# Changing a nanobody against a Carnobacterium divergens protein

The target is a DUF6508 domain-containing protein from Carnobacterium divergens: MELDKKLVKNRLISFEKIIIDAQSQEHIDLGLDEINNFFTALDATDFIEIFDYNKWVKSINFDINSSEALANLDFETLRKVITYHVRIDRFIEGHLEELIKNGYFLNFIKVLKNK

The binder starts as this nanobody: QVQLQESGGGLVQAGGSLRLSCAASERSFSIRAMGWFRQGPGKEREFAAAINWNGDITYYADSVKGRFTISRDNDKNTVYLQMNSLKPDDTAVYYCAASRSYVVKFLLEEDEYNYWGQGTQVTVSS

Computed backbone of the complex, before any changes:
Amino acid sequence: MELDKKLVKNRLISFEKIIIDAQSQEHIDLGLDEINNFFTALDATDFIEIFDYNKWVKSINFDINSSEALANLDFETLRKVITYHVRIDRFIEGHLEELIKNGYFLNFIKVLKNK
Amino acid sequence: QVQLQESGGGLVQAGGSLRLSCAASERSFSIRAMGWFRQGPGKEREFAAAINWNGDITYYADSVKGRFTISRDNDKNTVYLQMNSLKPDDTAVYYCAASRSYVVKFLLEEDEYNYWGQGTQVTVSS
Repeated sequence: MELDKKLVKNRLISFEKIIIDAQSQEHIDLGLDEINNFFTALDATDFIEIFDYNKWVKSINFDINSSEALANLDFETLRKVITYHVRIDRFIEGHLEELIKNGYFLNFIKVLKNK
Repeated sequence: QVQLQESGGGLVQAGGSLRLSCAASERSFSIRAMGWFRQGPGKEREFAAAINWNGDITYYADSVKGRFTISRDNDKNTVYLQMNSLKPDDTAVYYCAASRSYVVKFLLEEDEYNYWGQGTQVTVSS
């Protein structure tokens, strides 16, 4: 199935206000708030992709944790980066929360608008 | 830690129905997706179904699609597997599992799950 990039982009950027609100909170409650709907939308739109992320992450030439690096990535690489972070969260308690708090996901949305 | 307990297994005639339940010992913000696996006699354990944190996304193995329905009740910390139109090939030990992942498409793979139940036997006679 071919991904409709315009539809997916428009769906995901609609979460900007929710991400801003979550980032400004002292304590993010991922169990109860609308930020969970953002992560659900990543799955529901097929933005998250199945691939060997462990092998792929060893092959990249940029800092995957750097929000500044996101602007230079094409749409498909951006999908892999976001997929990587979503997948490793099961091993790193608080990983997605930290990326919300430090502005990584807000910058992802801003970058996605220009793709 | 989180403990998962399956119930509802048993013996049923082909064409019949069973409902499996899996209760989590505690509500945890780190448990988001849940799933069911099954292992038939002489077979490898295989994915059956998964459901996301709020129940609005589900995913099924082709072998059970249309016959099985996964659902959850977060007030009771319980996930269910409604199994209809059962066939002898559905005979298996059914395992409940839970994951920290938001994303159900990865949950076909056993290593994506953080917690596992002990399993409950379902036997479908012809």

The site spans the target's helical stretches L32–D43 and V86–R90, plus L96 and loop residues including D46, I48, I50 and E93. The nanobody meets it mostly through CDR3, helped by its other binding loops, CDR1 and CDR2. Numbering runs sequentially along each chain, not by an antibody scheme.

Every structure here, and every gain or loss, is computed rather than measured. Each candidate changes the template, the best nanobody so far, and is compared with it.

## I57V and F106M

What do a smaller CDR2 residue and a flexible CDR3 methionine do?

Result: Predicted binding is much stronger, and this becomes the template. I57 rested against the target's A44, whereas valine has no steady partner. Methionine keeps phenylalanine's contacts with target I50 and R87 but gives up I48, and the binder's V103 leaves target D43. Lost contacts don't explain the gain, and neither change can be credited alone.

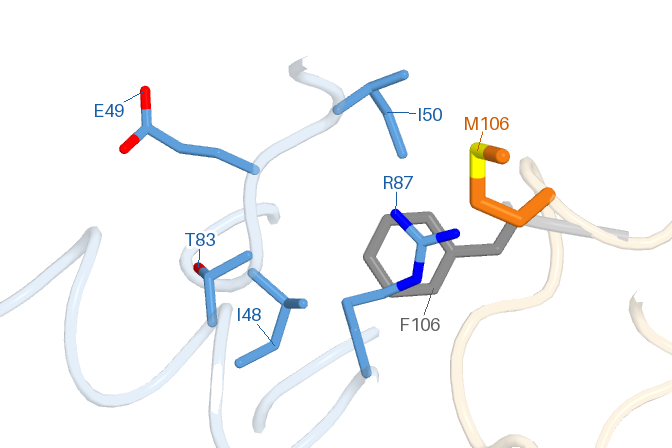
F106M near target I48, I50 and R87, with the old side chain gray, the new one orange and the target blue. These views use one predicted model apiece and draw its polar contacts as dashes; the description keeps to bonds found in a majority of the models.

## S101Y

How does tyrosine fare in place of a CDR3 serine?

Result: The predicted effect is strongly negative. Serine only grazes the target's R90, yet with tyrosine the nanobody has no reliable placement. There may be no room for a ring.

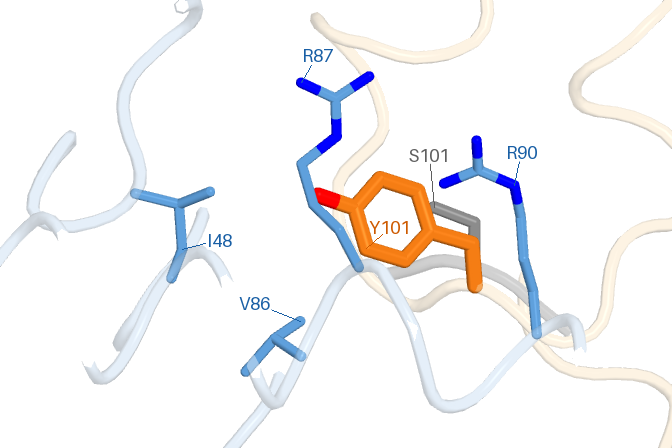
S101Y near target V86, R87 and R90.

## Y102T

What if threonine replaces the tyrosine next door?

Result: The modelled interaction gets much weaker. Tyrosine hydrogen-bonds to the target's N36 and nestles against N36, F39 and L96. Threonine keeps only F39, probably lacking the reach for the rest. New CDR1 contacts with target H27 and D29 don't compensate.

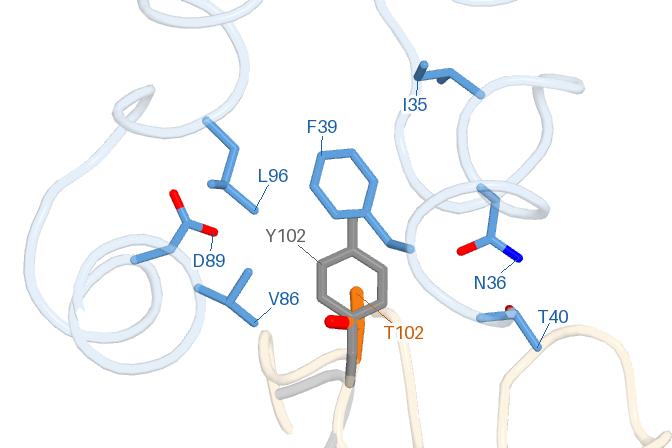
Y102T near target N36, F39 and L96.

## R100N and E112K

What comes of removing one CDR3 charge and reversing another?

Result: This candidate scores far below the template. R100 hydrogen-bonds to the backbone of target R90 and forms a salt bridge with E93; asparagine still bonds to R90 but loses E93. E112 pairs with target R87 and R90, while lysine hardly meets R90. Repulsion from those arginines is plausible, though either change could be responsible.

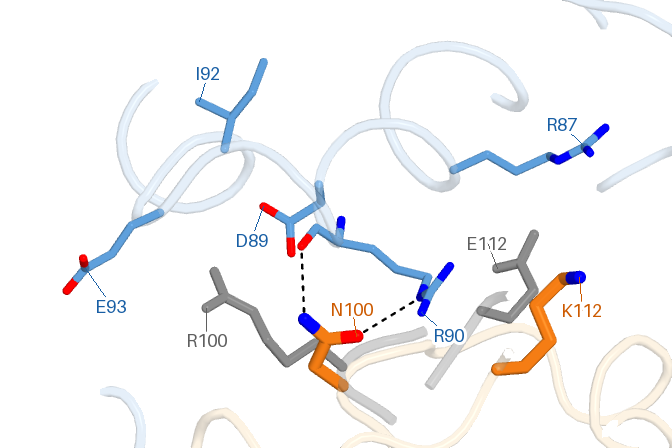
R100N and E112K near target R87, R90 and E93.

## F29L

How does leucine compare with phenylalanine in CDR1?

Result: The nanobody is predicted to bind more tightly, so F29L joins the template. Phenylalanine had no consistent partner. Leucine leans on the target's L32, and its backbone hydrogen-bonds to N36, while the binder's W53 gains contact with target N37. The smaller greasy side chain may let the loop settle against the helix.

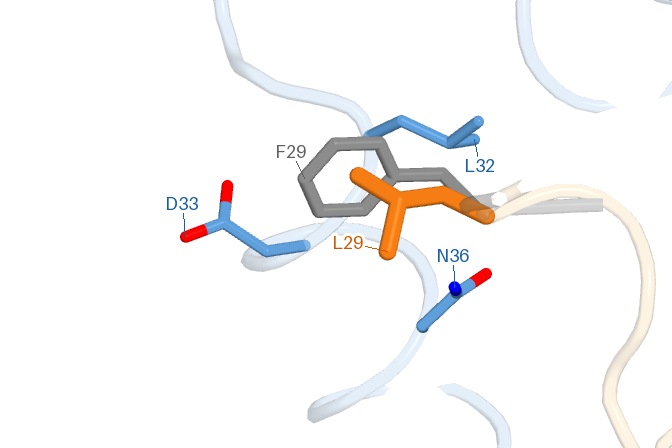
F29L near target L32, D33 and N36.

## V103K

What does lysine do in place of a CDR3 valine?

Result: Predicted binding is far weaker. Valine sits against the target's I48 and R87; with lysine, the docking becomes uncertain. A long, positive side chain probably suits neither the greasy isoleucine nor the like-charged arginine.

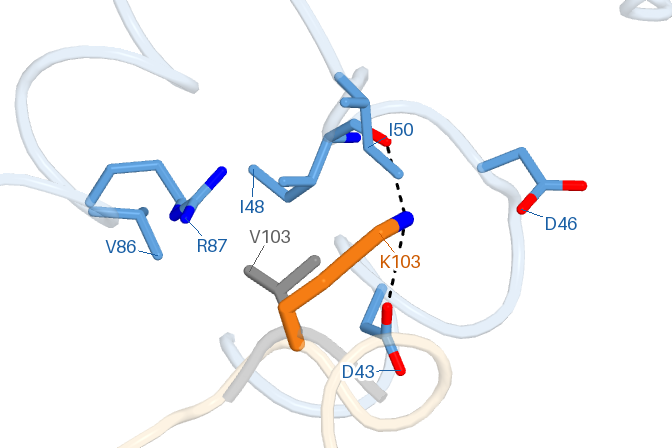
V103K near target I48 and R87.

## K105N

What happens when a CDR3 lysine becomes asparagine?

Result: The effect on predicted binding is large and negative. Lysine forms a salt bridge with the target's D46 and lies along I50. Short, neutral asparagine only brushes them, suggesting that charge and length both help.

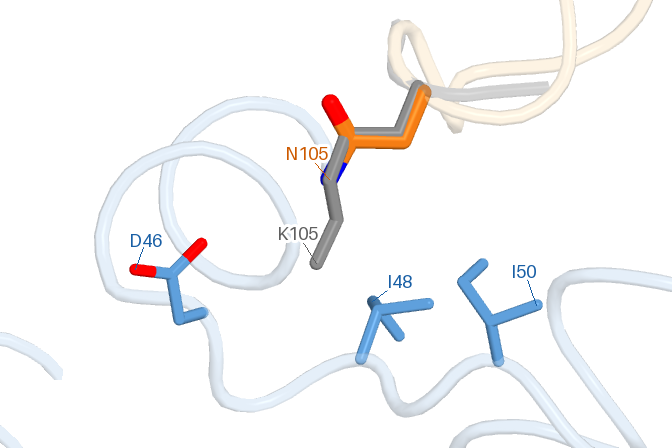
K105N near target D46 and I50.

## R100Y and M106L

How does CDR3 respond to tyrosine and leucine together?

Result: The pair scores well below the template. Leucine preserves methionine's contacts with target I50 and R87. Tyrosine still touches target R90 but loses arginine's hydrogen bond to that backbone and its contact with E93. The binder's N114 also loses its bond to R90's backbone. This points toward R100Y without isolating it.

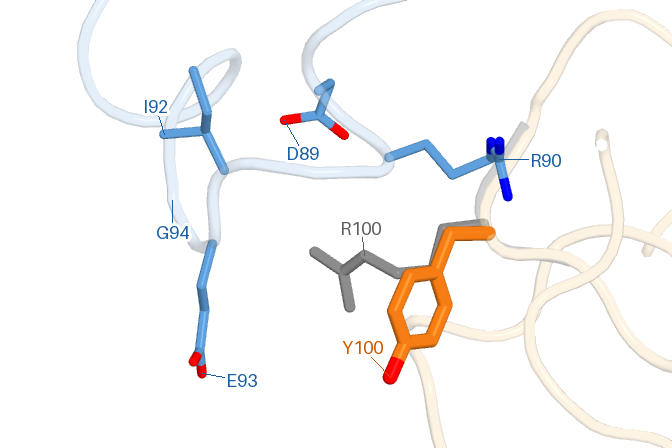
R100Y near target R90 and E93.

## W53R and M106F

What about arginine in CDR2, with phenylalanine restored in CDR3?

Result: The candidate is predicted to bind much more weakly. Tryptophan covers the target's N36 and N37 and hydrogen-bonds to T40. Arginine keeps N36 but turns toward G31, and the binder's Y102 loses its bond to N36. Phenylalanine regains target I48, but its own effect can't be separated out.

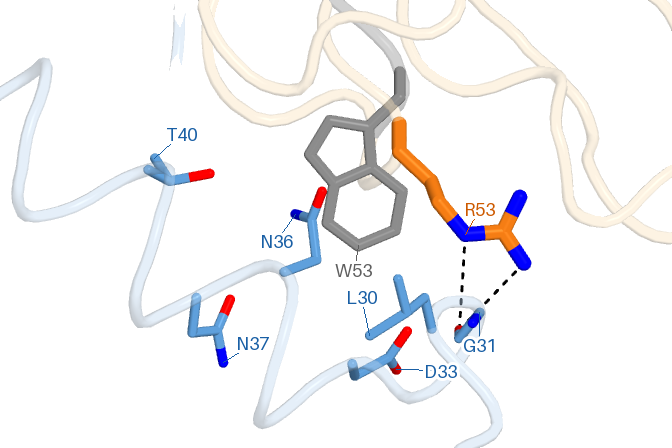
W53R near target G31, N36, N37 and T40.

## W53H and K105H

How do histidines in CDR2 and CDR3 fare?

Result: The modelled interaction becomes far weaker, and no dependable arrangement emerges. Histidine offers less surface than tryptophan for target N36 and N37. Being mostly neutral, it is also unlikely to replace lysine's salt bridge with target D46.

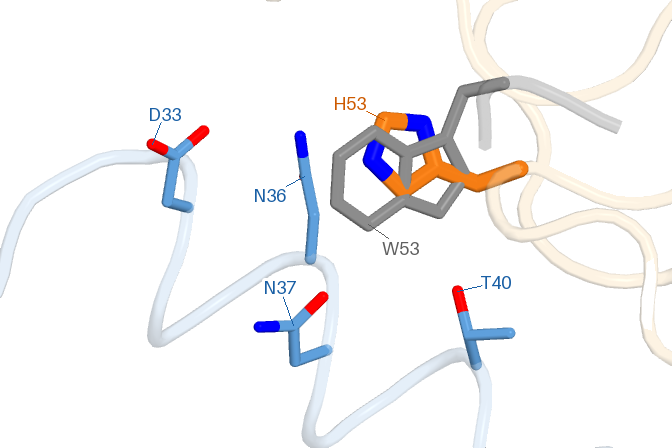
W53H near target N36, N37 and T40.

## R100Q and N114Y

What follows from glutamine and tyrosine near opposite ends of CDR3?

Result: Predicted binding is considerably weaker. R100 and N114 each hydrogen-bond to the backbone of target R90. Their replacements merely skim that residue, and the binder's W53 loses its bond to target T40. Either change could be loosening the loop.

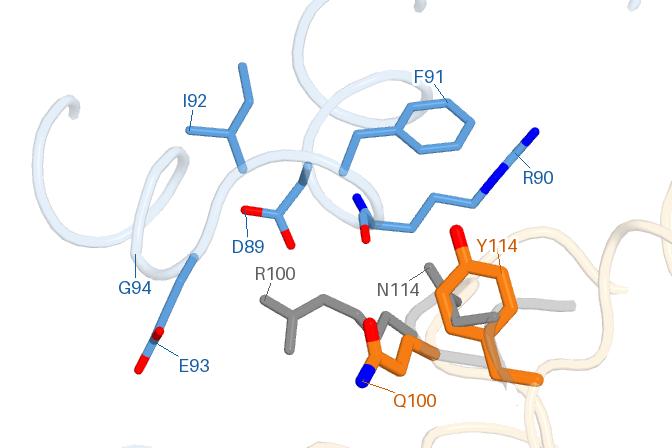
R100Q and N114Y near target R90, F91 and E93.

## L29V and Y102N

What do smaller side chains in CDR1 and CDR3 bring?

Result: The predicted effect is sharply negative. Valine loses leucine's hold on target L32 and N36. Asparagine keeps tyrosine's hydrogen bond to N36 and contact with F39, but misses L96. The nanobody shifts, and its W53 leaves target N36, N37 and T40. As with Y102T, the ring's bulk may be missed, though L29V clouds the comparison.

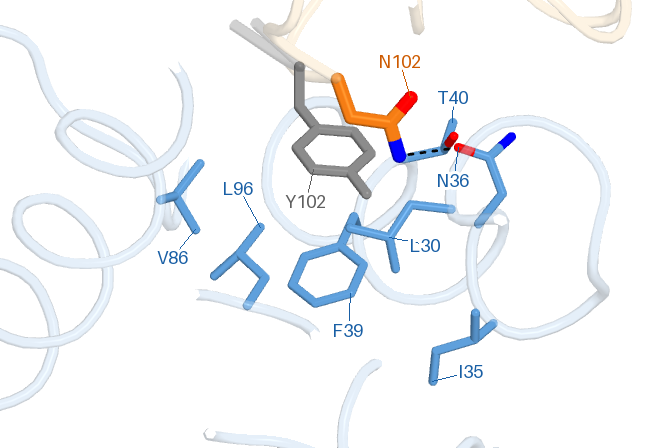
Y102N near target N36, F39 and L96.

## V103T and E112Q

How do polar, uncharged look-alikes perform in CDR3?

Result: This candidate scores far below the template. Threonine has valine's shape but only lightly touches target I48 and R87. Glutamine cannot form glutamate's salt bridges with target R87 and R90. Similar shape seems insufficient in at least one of these positions.

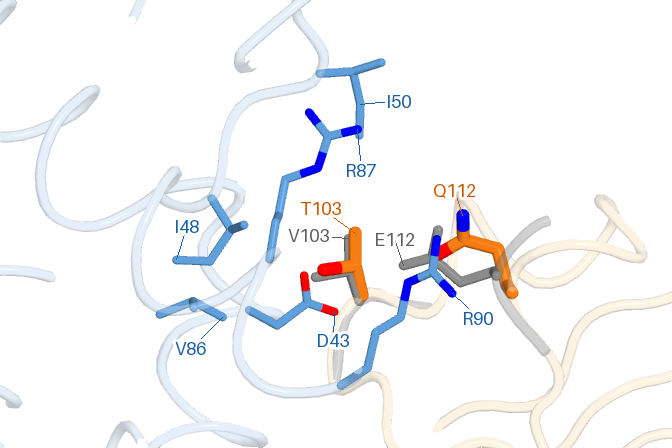
V103T and E112Q near target I48, R87 and R90.

## R32E

What does reversing a CDR1 charge do?

Result: The modelled interaction gets much weaker. Arginine hydrogen-bonds to the target's N36 and forms a salt bridge with D89. With glutamate, the complex has no trustworthy structure, perhaps because the two acids repel.

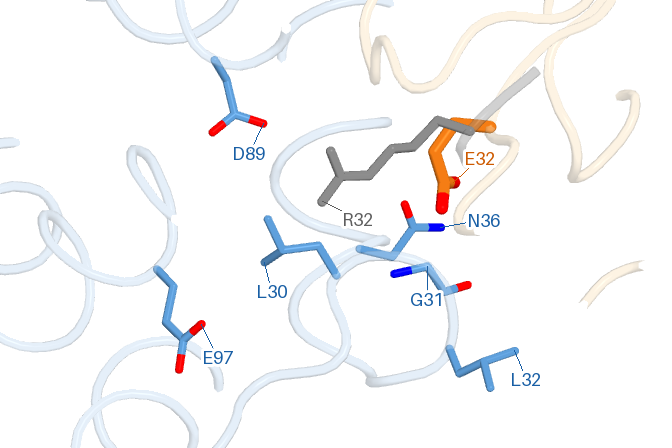
R32E near target N36 and D89.

## L29Q

How does glutamine compare with the CDR1 leucine?

Result: The nanobody is predicted to bind more weakly. Glutamine retains leucine's contacts with target L32 and N36 and adds a hydrogen bond to D33, while the binder's R100 slips from target E93. The new bond may not repay the cost of taking a polar group out of water.

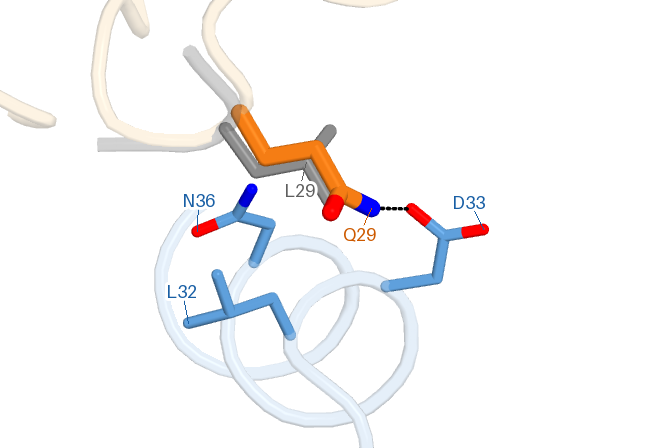
L29Q near target L32, D33 and N36.

## R100Q and S101A

What happens with glutamine and alanine side by side in CDR3?

Result: Predicted binding is far weaker, with no convincing placement on the target. Serine only grazed target R90, whereas arginine held its backbone and E93. R100Q is the likelier cause, but it is never tested alone.

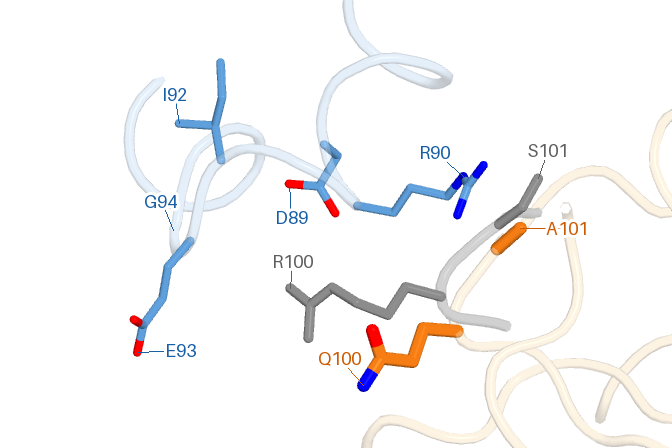
R100Q and S101A near target R90 and E93.

## What this target wants

The best design carries F29L, I57V and F106M, and is predicted to bind much more tightly than the start, with a confidently modelled interface: QVQLQESGGGLVQAGGSLRLSCAASERSLSIRAMGWFRQGPGKEREFAAAINWNGDVTYYADSVKGRFTISRDNDKNTVYLQMNSLKPDDTAVYYCAASRSYVVKMLLEEDEYNYWGQGTQVTVSS

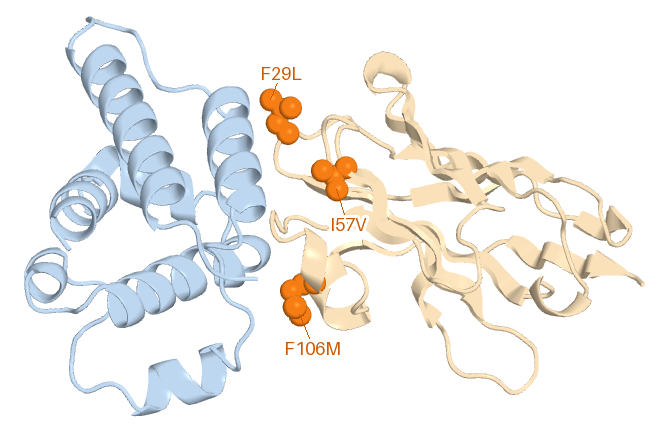
The final complex, target pale blue and binder pale orange, with changed side chains as orange spheres.

Along the target's L32–T40 stretch, the predictions favor leucine at binder position 29 and large aromatics at 53 and 102. Around target I48, I50 and R87, they favor hydrophobic V103 and M106, while the backbone of binder V104 bonds to target D43. Methionine's advantage is seen only alongside I57V.

They also favor complementary charges: binder R32 against target D89, K105 against D46, and E112 against R87 and R90. Binder R100 and N114 hold the backbone of target R90, with R100 also reaching E93. The evidence for positions 53, 100, 112 and 114 comes only from paired changes.

The predictions argue against removing or reversing those charges, shrinking the aromatics, putting a large ring at 101, or making 29 or 103 polar.